# Interface substitutions in a nanobody designed against a bacterial phosphatase

## The starting interface

The starting design was a 119-residue nanobody (VHH) modelled against a surface of helices and loops on a DSP-PTPase phosphatase fused to NAD+ kinase domain-containing protein from Pseudomonadota. All structures and outcomes described here were computed, not measured.

Target sequence, possibly a single domain of the protein: MSKTETHSLLNFFAPTELIGTSGQPSPAQLEDVARSGYTTVVNLAMHDSNPAVAEEGHLVSGLGMDYIHLPIPFNAPETKHLRRFCQIMDVLAEDKVLVHCAVNARVSAFIYKYLTLRRGYSDDAATSPLLAEWRSQIEGGQYSQWQVILDAPEEALE

Starting binder sequence: QVQLQESGGGLVQPGGSLRLSCAASGFTSDDGFMYWVRQAPEKGLEWVSTILFSSNSAYYKDSVKGRFTVSRDNAKNTLYLQMNSLKPEDAAQYYCARITFIDSDFEYRGQGTQVTVSS

In silico complex, binder last:
């Protein structure tokens, strides 16, 4: 299978060999995801977000992959969302997983917390270029609800 | 209103170079990022590269790393894509785009500029 096809996904970043992250794949791009050896797609976007793909779960399942939709409201993320995400990712730890939202912003924060709190990754190794950029805007106060997620302690995941 | 105008496309031979420009206007903040996407016949839009505003860092799809460089001129509010060592698979309509970190919409995309690579 060609590995280069998933690198066409919006803001694609693969922090590990088994985890790819991106913005919303198109239906044609979901075919590329399957051909690249992914077995599971985890979608953190809302069903009615602007770039959402209608019936994404039907498409993903039809391509032979598992589909998990865990919608995270951008304006009201909660530590319970992070806890559930980390529990799901623990179950999938041996699978090749694509985690996406609309533009990879929500995913960048959630994957950072998963890798640092559950997988022992350093801050640098868990921080995508996109997270590094918008983290500074969160610290500047524009997206303060996301600072709660970034500051969540390990105890919030139990 | 955000407005984006791409230019600099054209016909080149394999191995040639082009520099694309994206003139941007209507922005009132530096929230988010700008990026290049392309659309070839029989394909949907493909992400090519992103430039992050505050860090001036860029990242690229693997097949263009080392060949393409994105940059911006803040004084002119212009995004550039320097494309070197062009290959036939790089032929496409190229668009620049602006997006915020809120997932409610993509920003405007211009009309695009055509890049054709042929011997």
């Amino acid at each position: 299978m060609s590995k280069t096809e998933t690198h066409s996904l919006l803001n694609f970043f693969a922090p590990t060999e088994l985890i790819g992250t991106s913005g919303q794949p198109s239906p044609a791009q979901l075919e590329d995801v399957a051909r690249s050896g992914y077995t599971t797609v985890v979608n953190l976007a809302m069903h009615d977000s602007n770039p959402a793909v209608a019936e994404e779960g039907h498409l993903v399942s039809g391509l032979g992959m598992d589909y998990i939709h865990l919608p995270i409201p951008f304006n009201a993320p909660e530590t319970k969302h992070l806890r559930r995400f980390c529990q799901i990712m623990d179950v999938l730890a041996e699978d090749k997983v694509l985690v996406h939202c609309a533009v990879n912003a929500r995913v960048s924060a959630f994957i950072y917390k998963y890798l640092t709190l559950r997988r022992g990754y350093s801050d640098d190794a868990a921080t995508s270029p996109l997270l590094a950029e918008w983290r500074s805007q969160i610290e500047g106060g524009q997206y303060s609800q996301w600072q709660v997620i970034l500051d969540a302690p390990e105890e919030a995941l139990e | 209103q955000v407005q984006l105008q791409e230019s600099g496309g054209g016909l080149v031979q394999p191995g040639g170079s082009l520099r694309l420009s994206c003139a941007a206007s209507g922005f009132t903040s530096d929230d988010g990022f700008m990026y290049w996407v392309r659309q070839a016949p029989e394909k949907g839009l493909e992400w090519v590269s992103t430039i992050l505003f505050s860090s001036n860092s860029a990242y690229y799809k693997d097949s263009v790393k080392g060949r393409f460089t994105v940059s911006r001129d803040n004084a002119k509010n212009t995004l550039y894509l320097q494309m070197n060592s062009l290959k036939p698979e790089d032929a496409a309509q190229y668009y620049c785009a602006r997006i915020t970190f809120i997932d409610s919409d993509f920003e405007y995309r211009g009309q695009g500029t055509q890049v054709t690579v042929s011997s």

Residues were numbered sequentially along each chain, not by an antibody scheme. The binder's framework lay against target residues Ser8 to Asn11, chiefly through Trp47. In CDR2, Thr50 and Tyr59 hydrogen-bonded to target Asn11, while the backbone of residues 53 to 55 bonded to target Glu133. CDR1 contributed Asp31, bonded to target Tyr143, and Phe33, which touched target Asn11, Val103 and Leu130. In CDR3, Phe101 sat among target Ala105, Leu130, Trp134, Gln137 and Tyr143.

All substitutions were in the binder. Each variant was made from, and compared with, the best design at that point, termed the parent sequence.

## Aromatic contacts and the CDR3 edge

Phe33Thr+Phe53Tyr was predicted to bind more loosely than the parent sequence. Phe33 had rested against target Asn11, Val103 and Leu130, whereas Phe53 had engaged target Glu133 through its backbone. The variant could not be placed reliably on the target. Loss of the ring at position 33 was a plausible cause, but the substitutions were not tested separately.

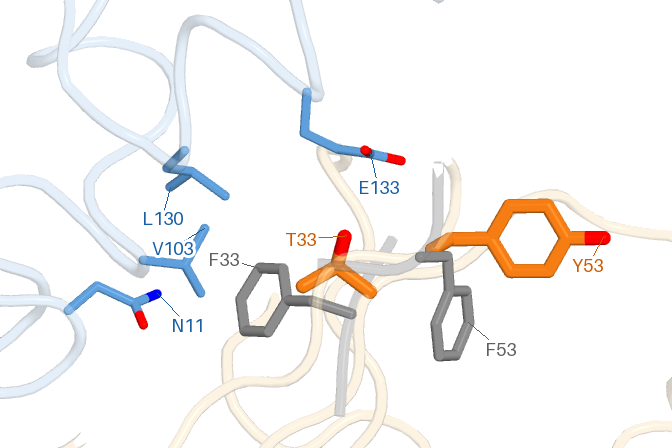
Phe33Thr+Phe53Tyr, with old side chains in gray, new ones in orange, and target Asn11, Val103, Leu130 and Glu133 in blue. Dashes in these pictures mark polar contacts in a single prediction; only those that persist from model to model count as bonds in the text.

Swapping in Ile102Ser gave a stronger predicted binder, which became the parent sequence. Isoleucine had leaned on target Tyr143; serine instead met target Phe74, and the binder's neighbouring Asp103 gained contact with target Ser49. The smaller, polar side chain may have let CDR3 settle closer to these target loops.

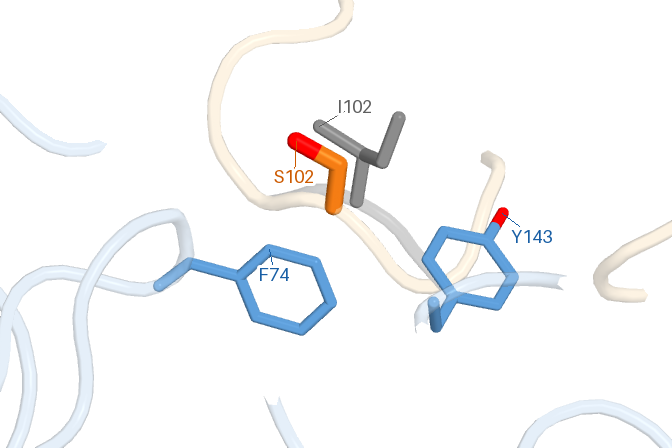
Ile102Ser with target Phe74 and Tyr143.

The affinity of the Asp103Leu variant was estimated to be lower than that of the parent sequence. Aspartate had formed a hydrogen bond with target Ser49 and a salt bridge with target Arg106. Leucine, whose side chain can do neither, found no lasting partner, and binder Ser55 lost its backbone bond to target Glu133. This site appeared to favor a carboxylate over a hydrocarbon.

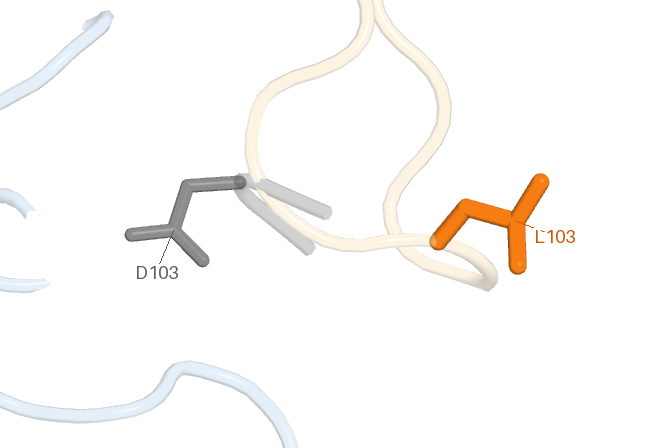
Asp103Leu, with the previous binder superimposed on the new pose.

## CDR2 and its surroundings

With Leu52Asn+Ser54His, the binder was expected to bind less well. Leu52 had packed against target Glu133 and Ser54 had hydrogen-bonded to it, but both replacements engaged target Gln137 instead. The binder shifted, gaining a salt bridge from Asp105 to target Arg106 while losing the Ser55 backbone bond to target Glu133. The new contacts apparently did not compensate for the disruption around that glutamate.

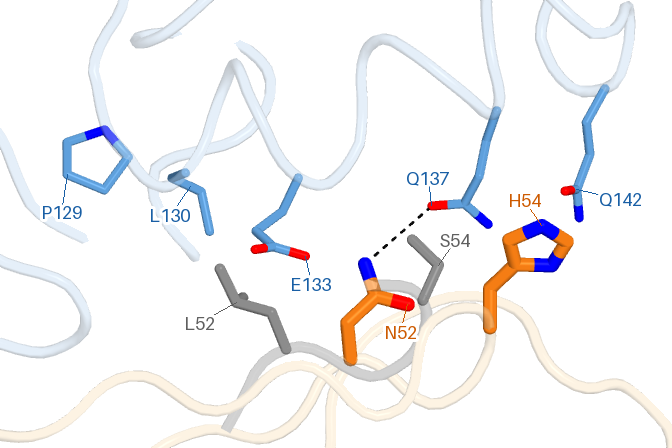
Leu52Asn+Ser54His with target Pro129, Leu130, Glu133, Gln137 and Gln142.

Modelling indicated that Tyr59Asp greatly weakened the interface. Tyrosine had hydrogen-bonded to target Asn11 and lain against both that residue and target Pro129. No dependable pose emerged for the variant, but aspartate probably lacked the reach and flat surface needed to span these parts of the target.

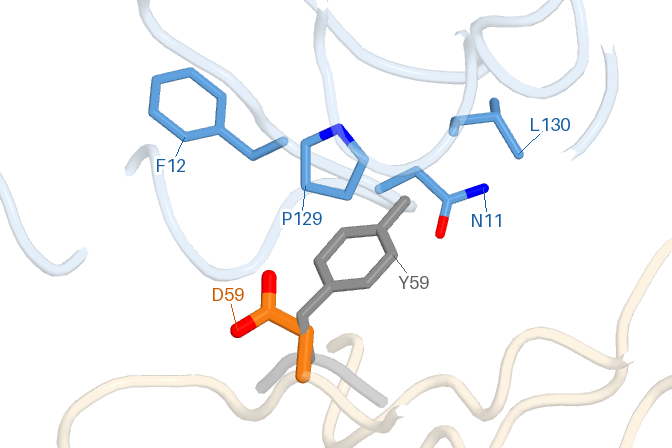
Tyr59Asp with target Asn11, Phe12, Pro129 and Leu130.

Leu52Tyr was predicted to be a looser binder than the parent sequence. The ring kept contact with target Glu133 and added target Leu130, but binder Trp47 and Tyr59 both lost their contacts with target Asn11. Extra bulk at position 52 seemed to come at the expense of the adjacent patch.

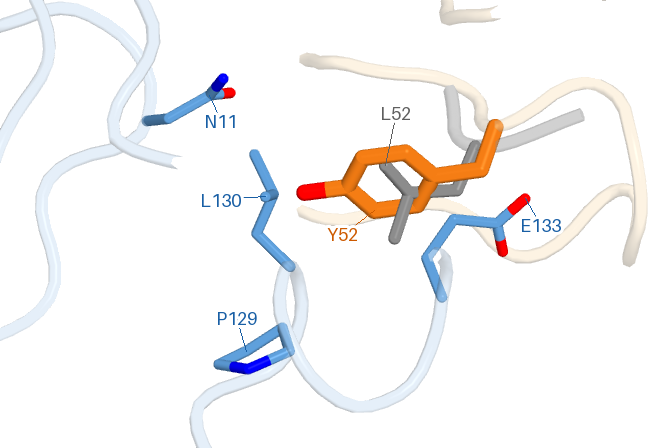
Leu52Tyr with target Asn11, Pro129, Leu130 and Glu133.

Introducing Ser55Pro+Phe101Ser left a weaker predicted binder. Ser55 had bonded to target Glu133 through backbone and side chain, and proline has neither an amide hydrogen nor a hydroxyl to offer. Phe101 had filled a largely hydrophobic site that included target Leu130, Trp134 and Tyr143. Neither replacement held a stable contact, and the binder moved, bringing Phe53 against target Trp134 and Gln137. Either substitution could have caused the decline.

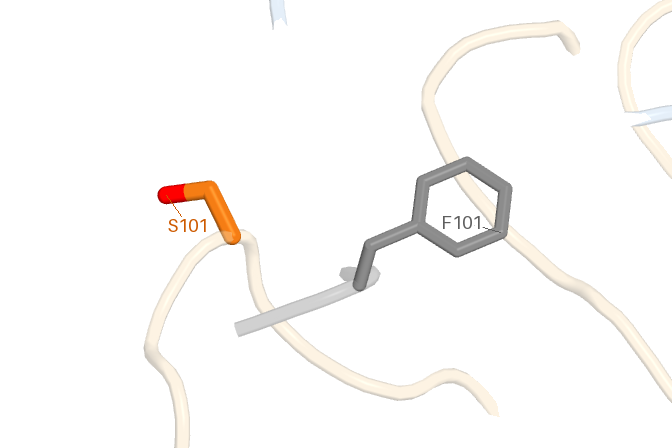
Phe101Ser, with the previous binder superimposed on the new pose.

The estimated affinity of Ser54Arg was higher than that of the parent sequence, and it was carried forward alongside Ile102Ser. The backbone bond to target Glu133 survived, while the hydroxyl's bond was exchanged for packing against target Gln137. Arginine's longer reach along the helix, and perhaps its positive charge near the glutamate, may have helped.

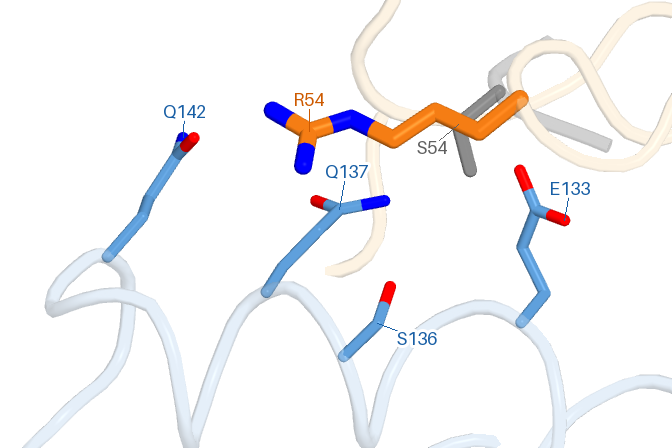
Ser54Arg with target Glu133, Ser136, Gln137 and Gln142.

With Ser55Gly, binding was expected to worsen. Glycine only grazed target Gln137, and the serine's bonds to target Glu133 disappeared, as did those from the backbone of binder Phe53 and Arg54. Binder Ser57 engaged the glutamate instead. The pattern suggested that serine helped organize the turn, whereas glycine left it too flexible.

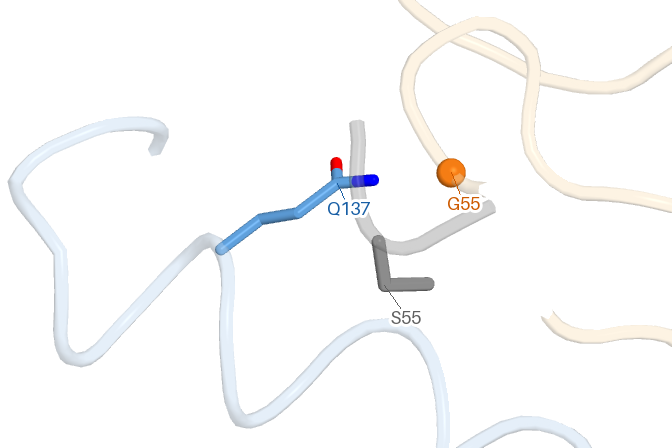
Ser55Gly near target Gln137, with the previous binder superimposed on the new pose.

## CDR1 and CDR2 across the target face

In the model, Asp31Leu weakened the interface substantially. Aspartate had hydrogen-bonded to target Gln142 in the parent sequence, whereas leucine simply lay against target Gln137 and Gln142. Distant bonds also vanished, from binder Leu45 to target Gln29 and from binder Tyr59 to target Asn11. A hydrophobic group at this polar rim may have altered how the whole binder was seated.

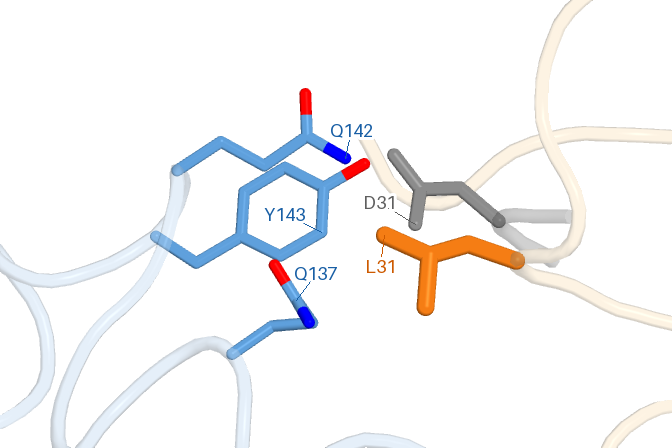
Asp31Leu with target Gln137, Gln142 and Tyr143.

Phe33Ser was predicted to bind far more loosely than the parent sequence. The ring had touched target Asn11 and Val103, but serine kept no consistent contact. CDR3 also rearranged: Phe101, Ser102 and Asp103 lost some packing, while Asp105 and Phe106 gained some. Phe33 thus seemed both to fill space at the interface and to support the neighbouring loop.

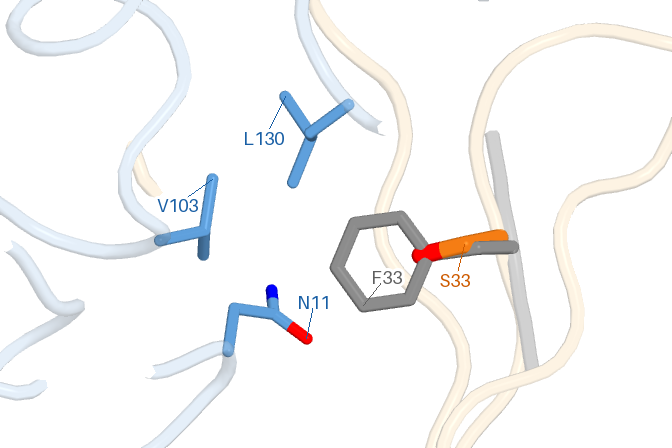
Phe33Ser with target Asn11, Val103 and Leu130.

Swapping in Thr50Tyr produced a weaker binder by prediction. Tyrosine preserved the hydrogen bond to target Asn11 and added packing there. However, binder Phe33 lost contact with that asparagine, Tyr35 left target Leu10, and Leu45 lost its bond to target Gln29. The ring probably crowded a site that the compact threonine already fitted.

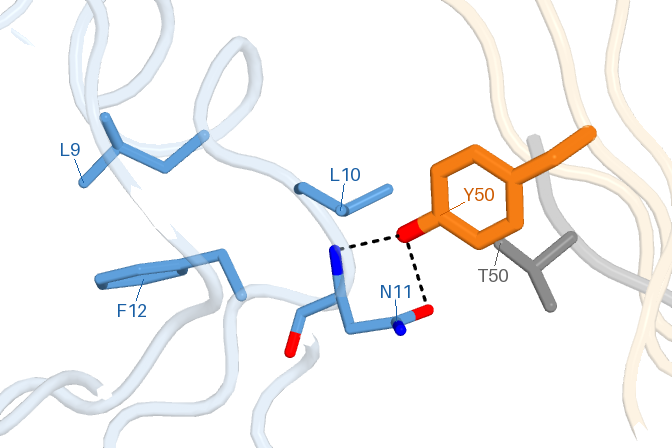
Thr50Tyr with target Leu9, Leu10, Asn11 and Phe12.

The affinity of Leu52Tyr+Phe53Lys was estimated to be far below that of the parent sequence. Position 52 traded target Pro129 for Leu130, and Lys53 only brushed target Glu133, without the former backbone bond. As with Leu52Tyr alone, the contacts of binder Trp47 and Tyr59 with target Asn11 suffered. Lysine may have added to the penalty, although the parent sequence had changed since that earlier variant.

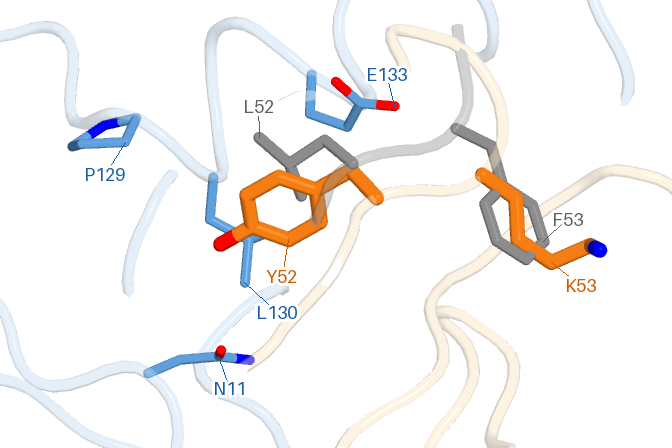
Leu52Tyr+Phe53Lys with target Asn11, Pro129, Leu130 and Glu133.

With Leu52Ile+Tyr59Arg, the binder was expected to bind much less well. Isoleucine still touched target Glu133, but neither new residue packed against target Pro129. Arginine bonded to the backbone of target Phe12 in place of tyrosine's contacts with target Asn11, and binder Trp47 parted from target Leu9 and Asn11. The result was consistent with a need for Tyr59, although isoleucine could also have contributed.

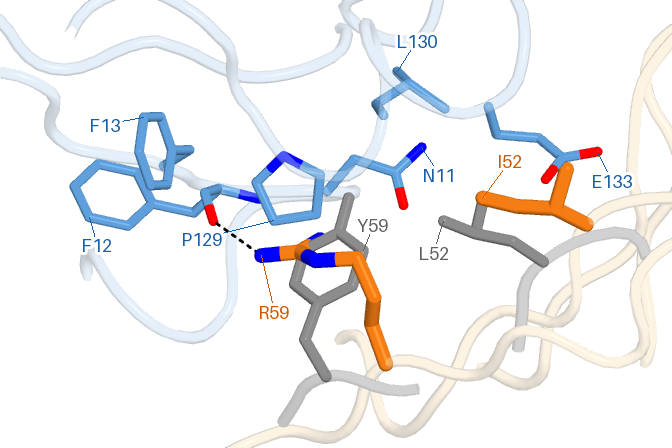
Leu52Ile+Tyr59Arg with target Asn11, Phe12, Phe13, Pro129, Leu130 and Glu133.

Modelling indicated that Gly32Tyr weakened the interface severely. Glycine had been marginally in contact with target Glu133 and Gln137, and tyrosine found no persistent partner. The adjacent binder residue, Phe33, lost its packing against target Asn11 and Val103. Glycine's small size or backbone freedom may have been needed to position that ring.

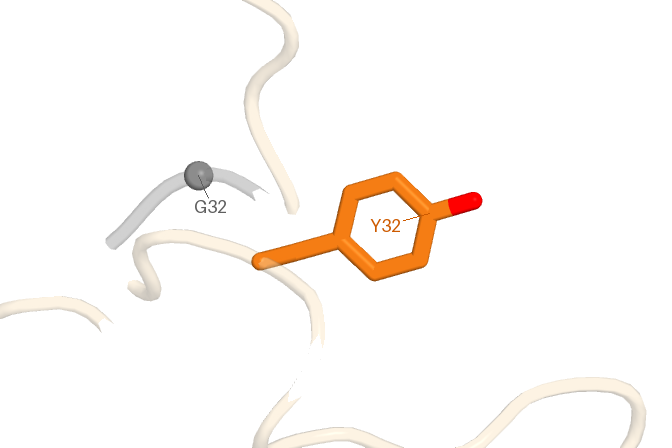
Close-up of Gly32Tyr in the binder.

Leu52Trp was predicted to bind much more loosely than the parent sequence. Tryptophan retained target Pro129 and Glu133 as neighbours and added target Leu130, yet the backbone bonds from binder residues 53 to 55 to the glutamate were all lost. As with tyrosine here, a larger side chain apparently gained local packing by displacing more useful polar contacts.

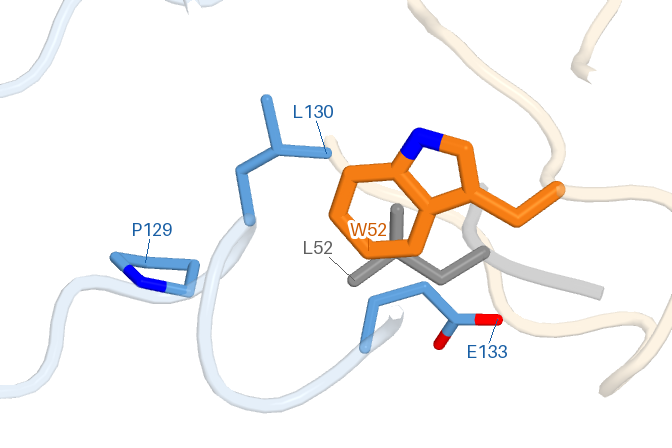
Leu52Trp with target Pro129, Leu130 and Glu133.

## The CDR3 flanks and the CDR2 turn

Introducing Ile99Arg+Phe106Pro gave a much stronger predicted binder, which became the parent sequence. Arginine preserved isoleucine's packing against target Val103 and added a hydrogen bond to the backbone of target Asn50, as suits a long aliphatic stem with a polar tip. Proline, like phenylalanine before it, only skimmed target Asn50. Binder Lys61 and Asp103 gained bonds to target Ser8 and Ser49, respectively, while Phe33 lost contact with target Asn11. Arginine offered the more visible explanation, but proline may have shaped the loop, and their contributions were not separated.

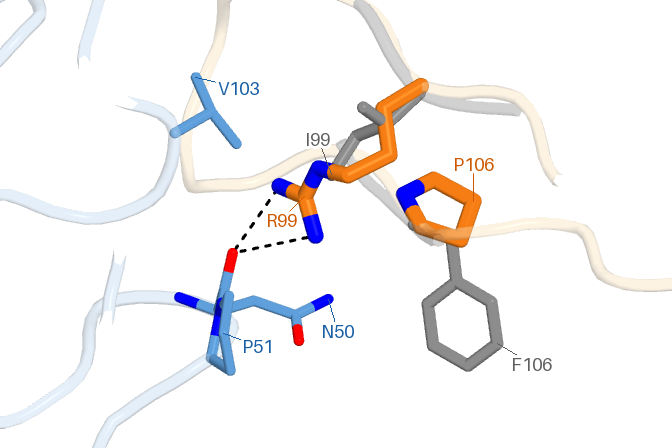
Ile99Arg+Phe106Pro with target Asn50, Pro51 and Val103.

The affinity of the Arg54Ser reversion was estimated to be close to that of the parent sequence, which was retained. Serine kept the backbone bond to target Glu133 and restored a side-chain bond to it, replacing arginine's packing against target Glu133 and Gln137. Binder Tyr59 also gained a bond to the backbone of target Asn11. Arginine's earlier advantage therefore seemed to depend on the surrounding sequence.

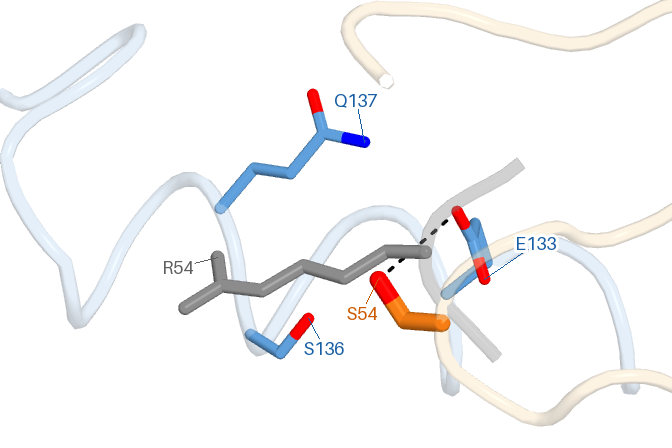
Arg54Ser with target Glu133, Ser136 and Gln137.

## The interface as a whole

The best design carried Ser54Arg+Ile99Arg+Ile102Ser+Phe106Pro. It was predicted to bind far better than the starting design, and its interface was modelled with confidence.

Final binder sequence: QVQLQESGGGLVQPGGSLRLSCAASGFTSDDGFMYWVRQAPEKGLEWVSTILFRSNSAYYKDSVKGRFTVSRDNAKNTLYLQMNSLKPEDAAQYYCARRTFSDSDPEYRGQGTQVTVSS

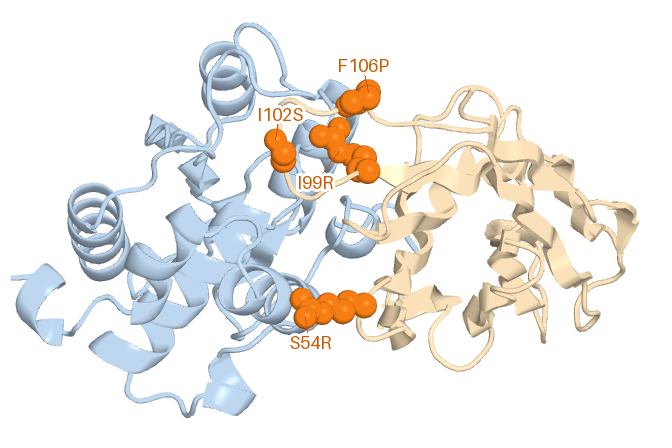
The final complex, with the target in pale blue, the binder in pale orange, and side chains that differ from the starting design as orange spheres.

Around target Asn11 and Val103, the predictions favored a binder with aromatic Phe33 and Tyr59, a compact Thr50 and glycine at position 32. The framework's Trp47 also contacted this region, although it was never varied. At target Glu133, they favored a medium-sized Leu52 and a CDR2 turn that presented its backbone and the Ser55 hydroxyl to the carboxylate. Position 54 accepted arginine or serine in the final background. At the rim formed by target Gln142 and Tyr143, a hydrogen-bonding Asp31 was preferred to leucine.

In CDR3, the favored arrangement placed Phe101 in the hydrophobic site, a small Ser102 beside target Phe74 and an acidic Asp103 against target Ser49 and Arg106. It also paired Arg99 with Pro106 near target Asn50. The predictions argued against bulky aromatics at binder positions 32, 50 and 52, leucine in place of Asp31 or Asp103, glycine at 55, and removal of the rings at 33 and 59. Proline at 55 and serine at 101 were disfavored as a pair. Added packing generally did not help when it displaced the hydrogen bonds to target Asn11 or Glu133 from Tyr59 or the CDR2 backbone.